Side-chain choices in a minibinder for a PIN domain-containing protein

The target is a PIN domain-containing protein from Eubacteriales.

Target sequence: MIKRTYLLDTNIVIKIWREYPTLLDDIEKSEEMDFKIHQDIAGELSRKEFKEIGGVPILSNRFIKLLNHIINNDNSKSTEINTYSDFIKHTSNSNMYLVNGNKISVNDFSLIRICKEHKDYILVTDDKKMINSAKHVLDSYRVLNFREFIEDLL

Starting binder sequence: HRLLTKKERQRAARAIRKEIDLLRNDFGFNDDEIRLAFKSPLAYAPEWKRQQLQDIFLKILNQ

Here is the predicted structure of the unmutated complex.
């Protein structure tokens, strides 16, 4: 059975922790839903999610709960950028991609690529440039903002 | 750079072992996942002790 899988960006995780602190636990228990976080997003979160114990910086408990949901790029290497070349340009002077006139970071483009490769993935972001870029590559129902994401869980 | 005292090293080792045990026993992490979990937090340790903590971590992980 293929679970509906939400791919969350950094700001969405922070909003969930702030507004719905048990939501990720509830999704993890579901037989119909799952969530994933790209390793670069996890890296970004981890820079703020530690506490000191015994003189050692150690990950926060809420971040530790994410660790089983981290995905990497290894399985994403099979999708060639040139399959979207008329739509996507990598700029020579920055770590940015141009998607239908929108500049997005390499990290943000990786999320779109992963969602393209996994048709059960739904991208969740409040970044308007990211939403616009993703909807040119993915079916529109697979790109949700935070409010739409919460409504989709109901 | 100054060295951690024996007492400081013992406190650090206890904290690290407890966290590794948590990750293994409660989350089912293998050693590579544990290394990933420690990578970013150890980078935020003060520079003078960062390598010493890394050495303690690796010793405990590999024991």
């Amino acid at each position: 059975m293929i679970k509906r899988t939400y791919l969350l960006d950094t700001n969405i995780v922070i909003k969930i922790w702030r507004e719905y602190p048990t939501l990720l636990d509830d999704i993890e228990k579901s037989e119909e839903m799952d969530f994933k976080i790209h390793q670069d997003i996890a890296g970004e979160l981890s820079r703020k999610e530690f506490k000191e114990i015994g003189g050692v910086p150690i990950l926060s408990n809420r971040f530790i709960k994410l660790l089983n949901h981290i995905i990497n790029n290894d399985n994403s290497k099979s999708t060639e950028i040139n399959t979207y070349s008329d739509f996507i340009k990598h700029t020579s002077n920055s770590n940015m991609y141009l998607v239908n006139g929108n500049k997005i970071s390499v990290n943000d483009f990786s999320l779109i690529r992963i969602c393209k490769e996994h048709k059960d993935y739904i991208l969740v972001t409040d970044d308007k440039k990211m939403i616009n870029s993703a909807k040119h590559v993915l079916d529109s129902y697979r790109v949700l903002n935070f409010r739409e994401f919460i409504e989709d869980l109901l | 750079h100054r060295l951690l005292t024996k007492k400081e090293r013992q406190r650090a080792a206890r904290a690290i072992r407890k966290e590794i045990d948590l990750l293994r026993n409660d989350f089912g992490f293998n050693d590579d996942e544990i290394r990933l979990a420690f990578k970013s937090p150890l980078a935020y340790a003060p520079e003078w002790k960062r390598q010493q903590l890394q050495d303690i971590f690796l010793k405990i992980l590999n024991q």

All structures and outcomes here are computed predictions of how well the two proteins fit together, and none has been measured in an experiment.

Problem: Binder Pro41, in helix 2, rests against target Phe50, Pro57, Ile58 and Leu59. What does the substitution P41S do to the starting design?

Solution: The two come out level in the prediction, so the start remains the running best. Ser41 hydrogen-bonds to the backbone of target Pro57 and still touches Leu59, while binder Tyr44 gains a hydrogen bond and packing with target Ser46. These gains may offset the lost contact with Phe50 and Ile58.

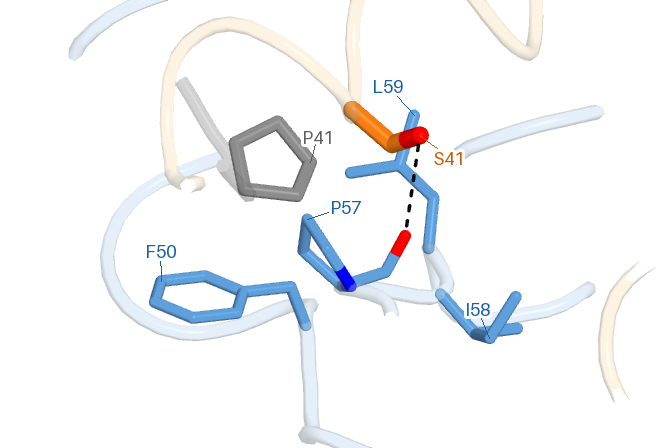
P41S beside target Phe50, Pro57, Ile58 and Leu59, with the old side chain gray, the new one orange and target residues blue. Here and below, any dashes link polar atoms that lie close in one sampled model; the description keeps to bonds found in a majority of the models.

Problem: Next door, binder Ser40 only grazes target Ser46 and Arg47. How does S40Y fare?

Solution: It comes out far ahead in the prediction and becomes the running best. Tyr40 lies against target Gly43, Ser46, Leu67 and Ile70. Elsewhere, binder Phe29, Phe38 and Leu42 pick up contacts with target Ile64, Ile58 and Pro57, respectively. The large ring probably covers a partly hydrophobic patch that serine is too short to reach.

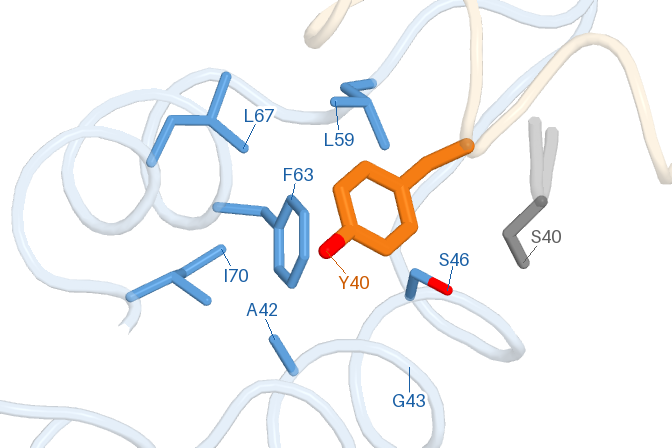
S40Y among target Gly43, Ser46, Leu67, Ile70 and their neighbors.

Problem: In helix 1, the backbone of binder Ala12 hydrogen-bonds to the backbone of target Gly54. What follows from A12V?

Solution: The variant comes out behind and is set aside. Val12 touches target Val56, but the backbone bond is gone. Binder Tyr40 also loses target Leu67 and Ile70, and binder Phe38 loses target Ile58. A side chain that branches so near the backbone may hinder the close approach of the chains and shift the binder.

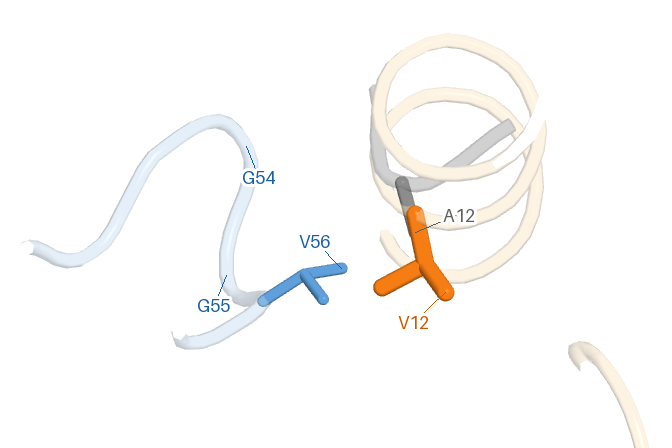
A12V next to target Gly54, Gly55 and Val56.

Problem: Binder Glu19, further along helix 1, leans on target Ile58. Where does E19V land?

Solution: Far behind the running best in the prediction. No reliable bound arrangement emerges, so there are no new contacts to describe. Valine might seem a natural partner for isoleucine, but glutamate is longer, and it may reach Ile58 with its carbon stem while leaving its charge in water.

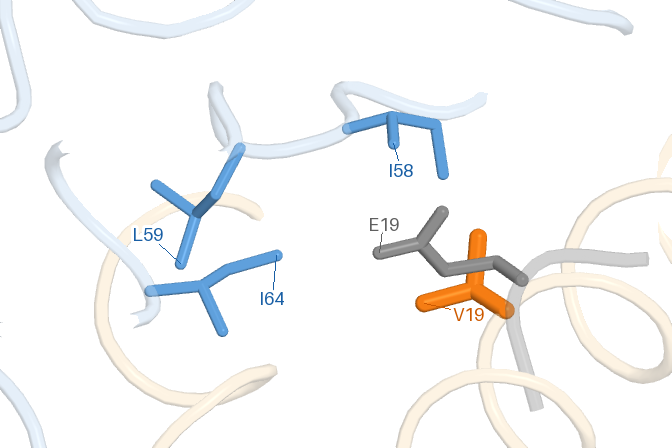
E19V with target Ile58, Leu59 and Ile64.

Problem: The methyl group of binder Ala15, in helix 1, meets target Ile53. What happens with A15M?

Solution: The prediction is about even, and alanine stays. Met15 reaches target Val56 and Ile58 as well as Ile53, and binder Arg11 and Tyr40 gain contact with target Gly54 and Phe63, respectively. However, binder Ala12 loses its backbone bond, and binder Phe38 and Leu53 lose packing. The flexible side chain seems to trade some contacts for others.

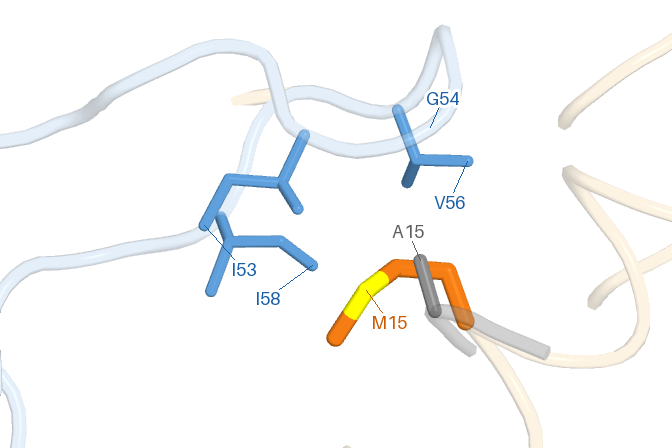
A15M alongside target Ile53, Gly54, Val56 and Ile58.

Problem: From a loop, binder Lys49 forms a salt bridge with target Glu52 and a hydrogen bond to the backbone of target Gly55. What is the effect of K49N?

Solution: This step comes out far behind, and the binder cannot be placed on the target with confidence. Asparagine is neutral and much shorter than lysine, so it may be unable to span the gap to the target. Lys49 is retained.

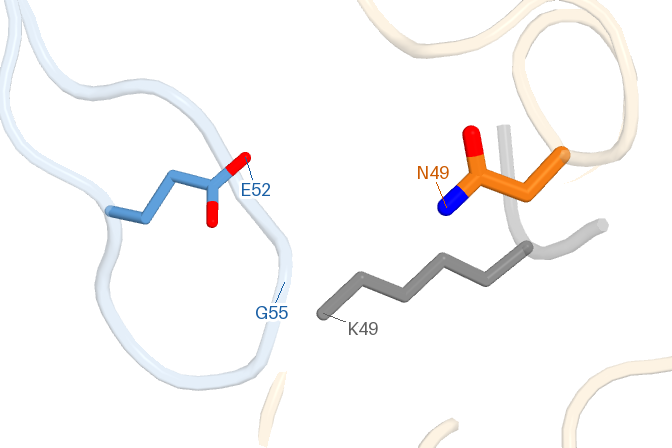
K49N with target Glu52 and Gly55.

Problem: Binder Ile16, in helix 1, sits against target Val56. How does its isomer compare in I16L?

Solution: Leucine comes out behind in the prediction and is dropped. It still touches Val56, but binder Leu53 no longer does, and binder Tyr40 and Leu42 lose target Leu67 and Pro57, respectively. Since size and hydrophobicity hardly change, side-chain shape probably affects how the surrounding interface settles.

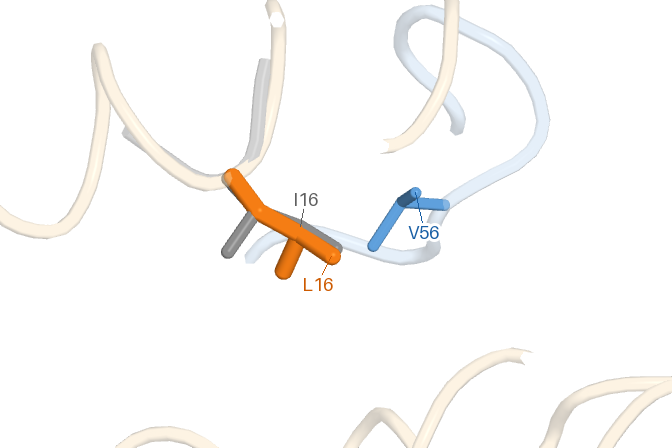
I16L beside target Val56.

Problem: Binder Leu23, also in helix 1, contacts target Ile64. What comes of L23E?

Solution: The prediction puts it far behind, with no dependable structure for the complex, so leucine stays. The likely cause is that a charged carboxylate must shed water to lie against isoleucine, which offers it no hydrogen bond in return.

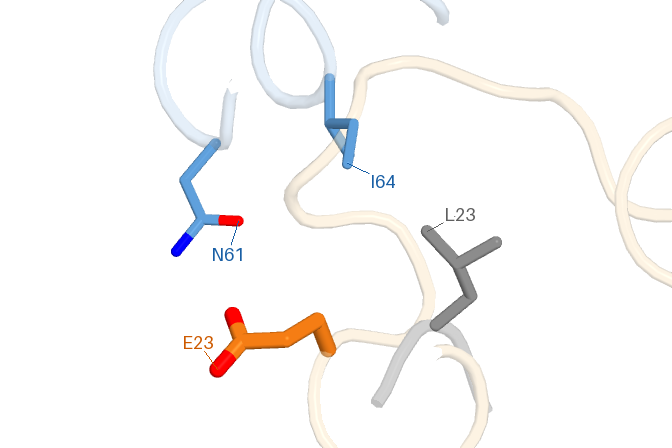
L23E, overlaid on the earlier design's pose, near target Asn61 and Ile64.

Problem: In the running best, which carries S40Y, binder Pro41 touches target Pro57 and Leu59. What does P41S do in this setting?

Solution: It comes out far ahead in the prediction, and the running best now holds S40Y and P41S. Ser41 keeps both contacts and adds a hydrogen bond to the Pro57 backbone. Binder Tyr40 gains target Leu59 and Phe63 while leaving Ser46, and binder Phe27 reaches target Asn61, although binder Phe38 and Leu42 lose contacts. The same substitution is neutral without Tyr40, so the neighbors appear to cooperate, perhaps because removing the rigid proline lets the tyrosine settle against hydrophobic residues.

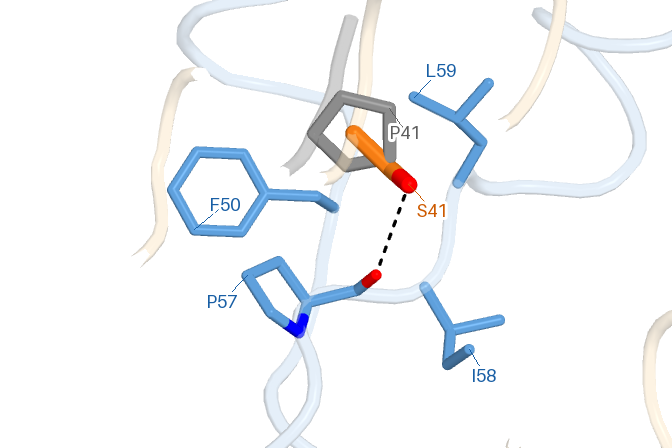
P41S with target Phe50, Pro57, Ile58 and Leu59.

Problem: Binder Lys49 still pairs with target Glu52 and bonds to the backbone of target Gly55. How does K49Y turn out?

Solution: It draws level and is not carried forward. Tyr49 gives up the salt bridge but keeps the bond to Gly55, and binder Arg11 gains contact with target Gly54. Set beside the asparagine result, this suggests that reach matters more here than positive charge.

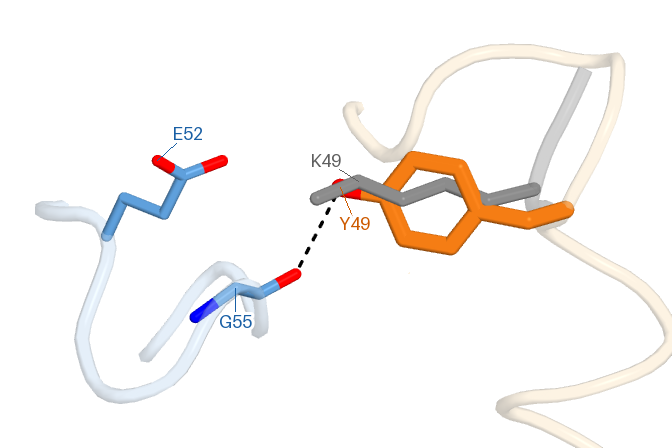
K49Y near target Glu52 and Gly55.

Problem: Late in helix 1, binder Phe27 lies across target Asn61, Ile64 and Lys65. What does adding a hydroxyl through F27Y do?

Solution: The variant comes out neither ahead nor behind, and phenylalanine remains. Tyr27 keeps only the contact with Ile64, which hints that a ring against this hydrophobic residue is the main contribution of the position.

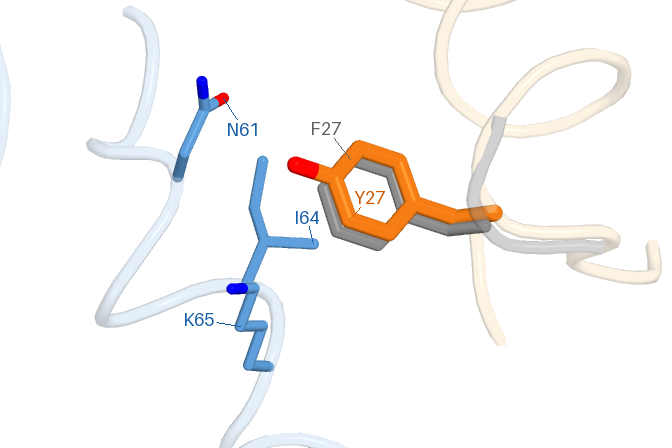
F27Y alongside target Asn61, Ile64 and Lys65.

Problem: Binder Leu53, in helix 3, touches target Val56. Where does L53F stand?

Solution: About even in the prediction, leaving the running best unchanged. Phe53 spreads over target Gly55, Val56 and Pro57, while binder Lys49 loses both its salt bridge and its hydrogen bond. Broader packing may make up for the missing polar links.

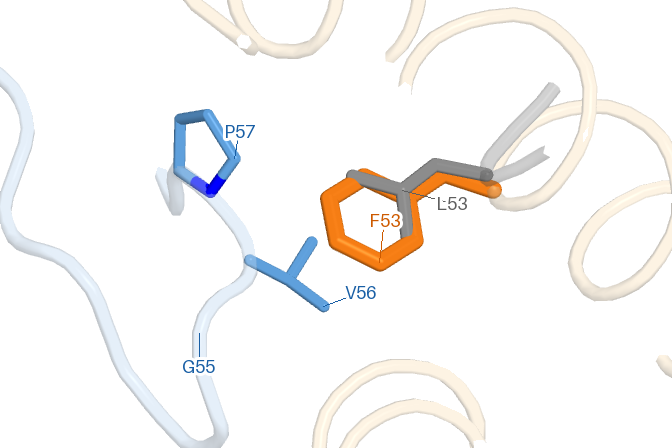
L53F next to target Gly55, Val56 and Pro57.

Problem: Binder Arg11, in helix 1, makes only glancing contact with target Gly54. What is the result of R11Y?

Solution: The step is roughly a tie, so arginine stays. Tyr11 rests on Gly54, while binder Tyr44 loses a hydrogen bond to the backbone of target Gly43. Position 11 probably lies at the rim of the interface, where either side chain can be accommodated.

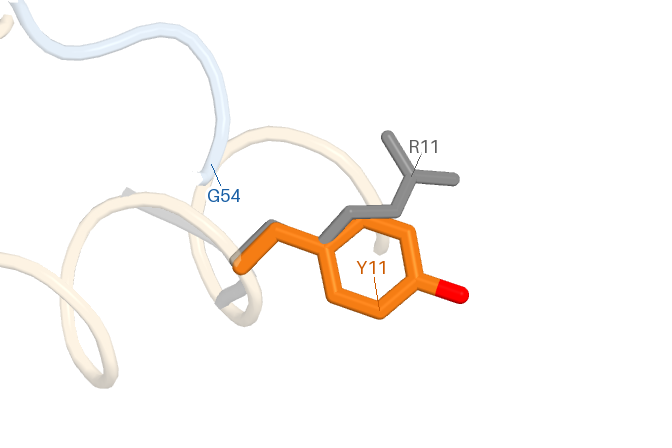
R11Y beside target Gly54.

Problem: Binder Ala15 now nestles against target Ile53 and Val56. How does A15D compare?

Solution: Aspartate comes out far behind in the prediction and yields no trustworthy placement of the binder. Since the larger methionine is tolerated, size is an unlikely cause. More plausibly, a negative charge is costly against these hydrophobic side chains.

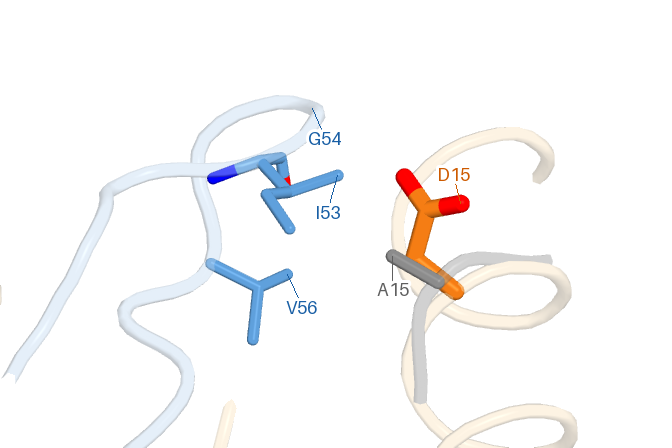
A15D with target Ile53, Gly54 and Val56.

Problem: Binder Ala37, in helix 2, just brushes target Leu59 and Leu67. What happens with A37L?

Solution: It comes out far behind, with the bound arrangement left uncertain, and alanine is kept. Leucine suits those neighbors chemically, so the trouble may be room: a lightly touching alanine does not always mark a cavity. No modelled contacts are available to confirm this.

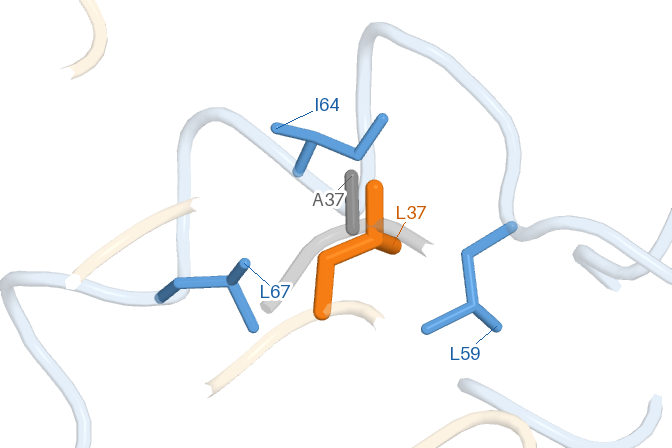
A37L with target Leu59, Ile64 and Leu67.

Problem: In the running best, binder Ala12 only skims target Gly54 and Val56. What does A12Q bring?

Solution: The prediction hardly moves, and the substitution is not kept. Gln12 lies against target Gly55 and Val56, and binder Arg11 meets target Gly54. In exchange, binder Ala15 loses target Ile53, binder Tyr44 its bond to target Gly43, and binder Lys49 its salt bridge. Valine's earlier setback may therefore reflect branching more than size, though it was tested without P41S.

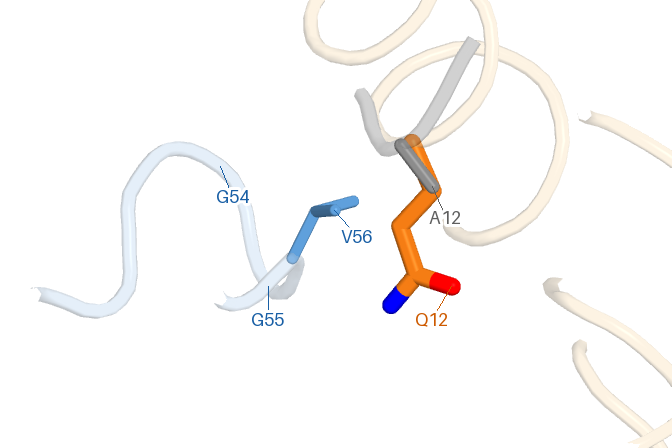
A12Q near target Gly54, Gly55 and Val56.

Problem: Binder Tyr44, in helix 2, hydrogen-bonds to target Ser46 and the backbones of Gly43 and Arg47, and it presses against target Ser46, Arg47, Phe50 and Pro57. How does Y44N fare?

Solution: It comes out ahead in the prediction and joins S40Y and P41S in the running best. Asn44 bonds to the Ser46 backbone and still touches Phe50 and Pro57. Binder Tyr40 regains target Ser46 and leaves Leu59, while binder Ser41 loses its packing against Pro57. The thinner set of contacts does not explain the gain, though a compact polar residue may fit more easily beside Tyr40.

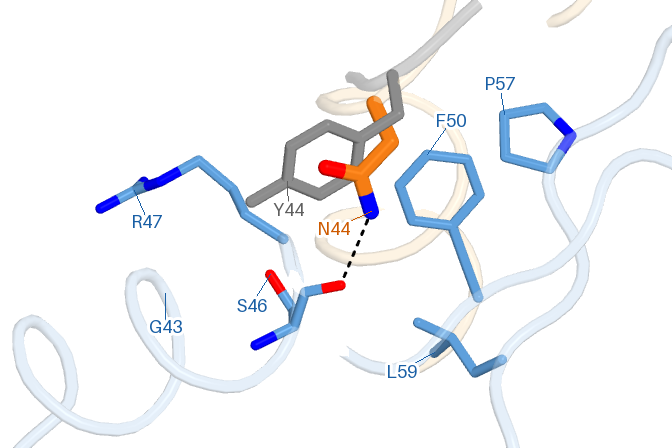
Y44N among target Gly43, Ser46, Arg47, Phe50 and Pro57.

Problem: Binder Tyr40 now contacts target Ala42, Gly43, Ser46, Phe63, Leu67 and Ile70. What follows from Y40V?

Solution: Valine comes out behind in the prediction, so tyrosine stays. Val40 touches only target Leu59 and Phe63. Binder Leu36 loses target Leu67, although binder Leu42 gains target Pro57. Hydrophobic character alone apparently cannot replace the span of the ring.

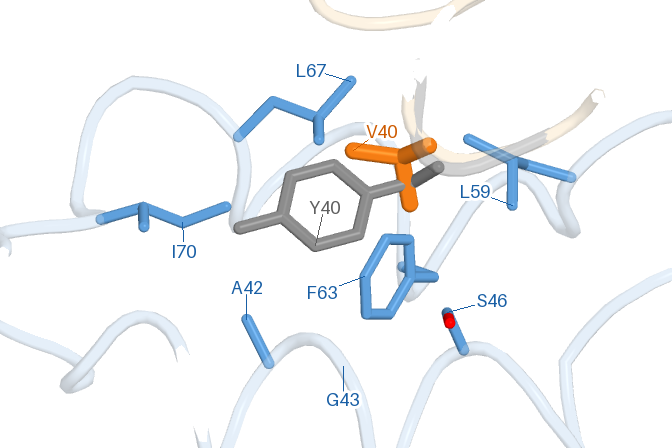
Y40V among target Ala42, Gly43, Ser46, Leu59, Phe63, Leu67 and Ile70.

The best design overall carries S40Y, P41S and Y44N. It comes out far ahead of the start, and its interface is predicted with confidence.

Final binder sequence: HRLLTKKERQRAARAIRKEIDLLRNDFGFNDDEIRLAFKYSLANAPEWKRQQLQDIFLKILNQ

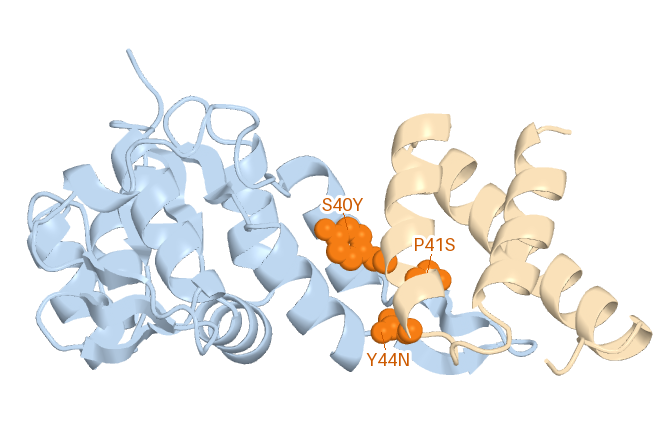
The whole final complex, with the target pale blue, the binder pale orange and the side chains that differ from the start as orange spheres.

What, then, does this target want from a binder? In helix 2, the predictions favor a large aromatic residue with small polar ones nearby. Binder Tyr40 spans the surface from target Gly43 and Ser46 to Phe63, Leu67 and Ile70, while binder Ser41 and Asn44 hydrogen-bond to the target backbone at Pro57 and Ser46. The serine shows its advantage only once the tyrosine is present.

Along helix 1, the predictions favor nonpolar contact with target Ile53, Val56, Ile58 and Ile64. The binder supplies it with alanine or methionine at 15, isoleucine at 16, the long stem of glutamate at 19, leucine at 23 and an aromatic ring at 27. Binder position 49 appears to need a side chain long enough to reach target Gly55, such as lysine or tyrosine, while positions 11 and 53 accept aromatic residues without benefit.

The largest predicted setbacks come from acidic residues at binder positions 15 and 23, the shorter valine at 19 and asparagine at 49, and the bulkier leucine at 37. Valine at 12 or 40 and leucine at 16 cost less, but the predictions favor avoiding them too.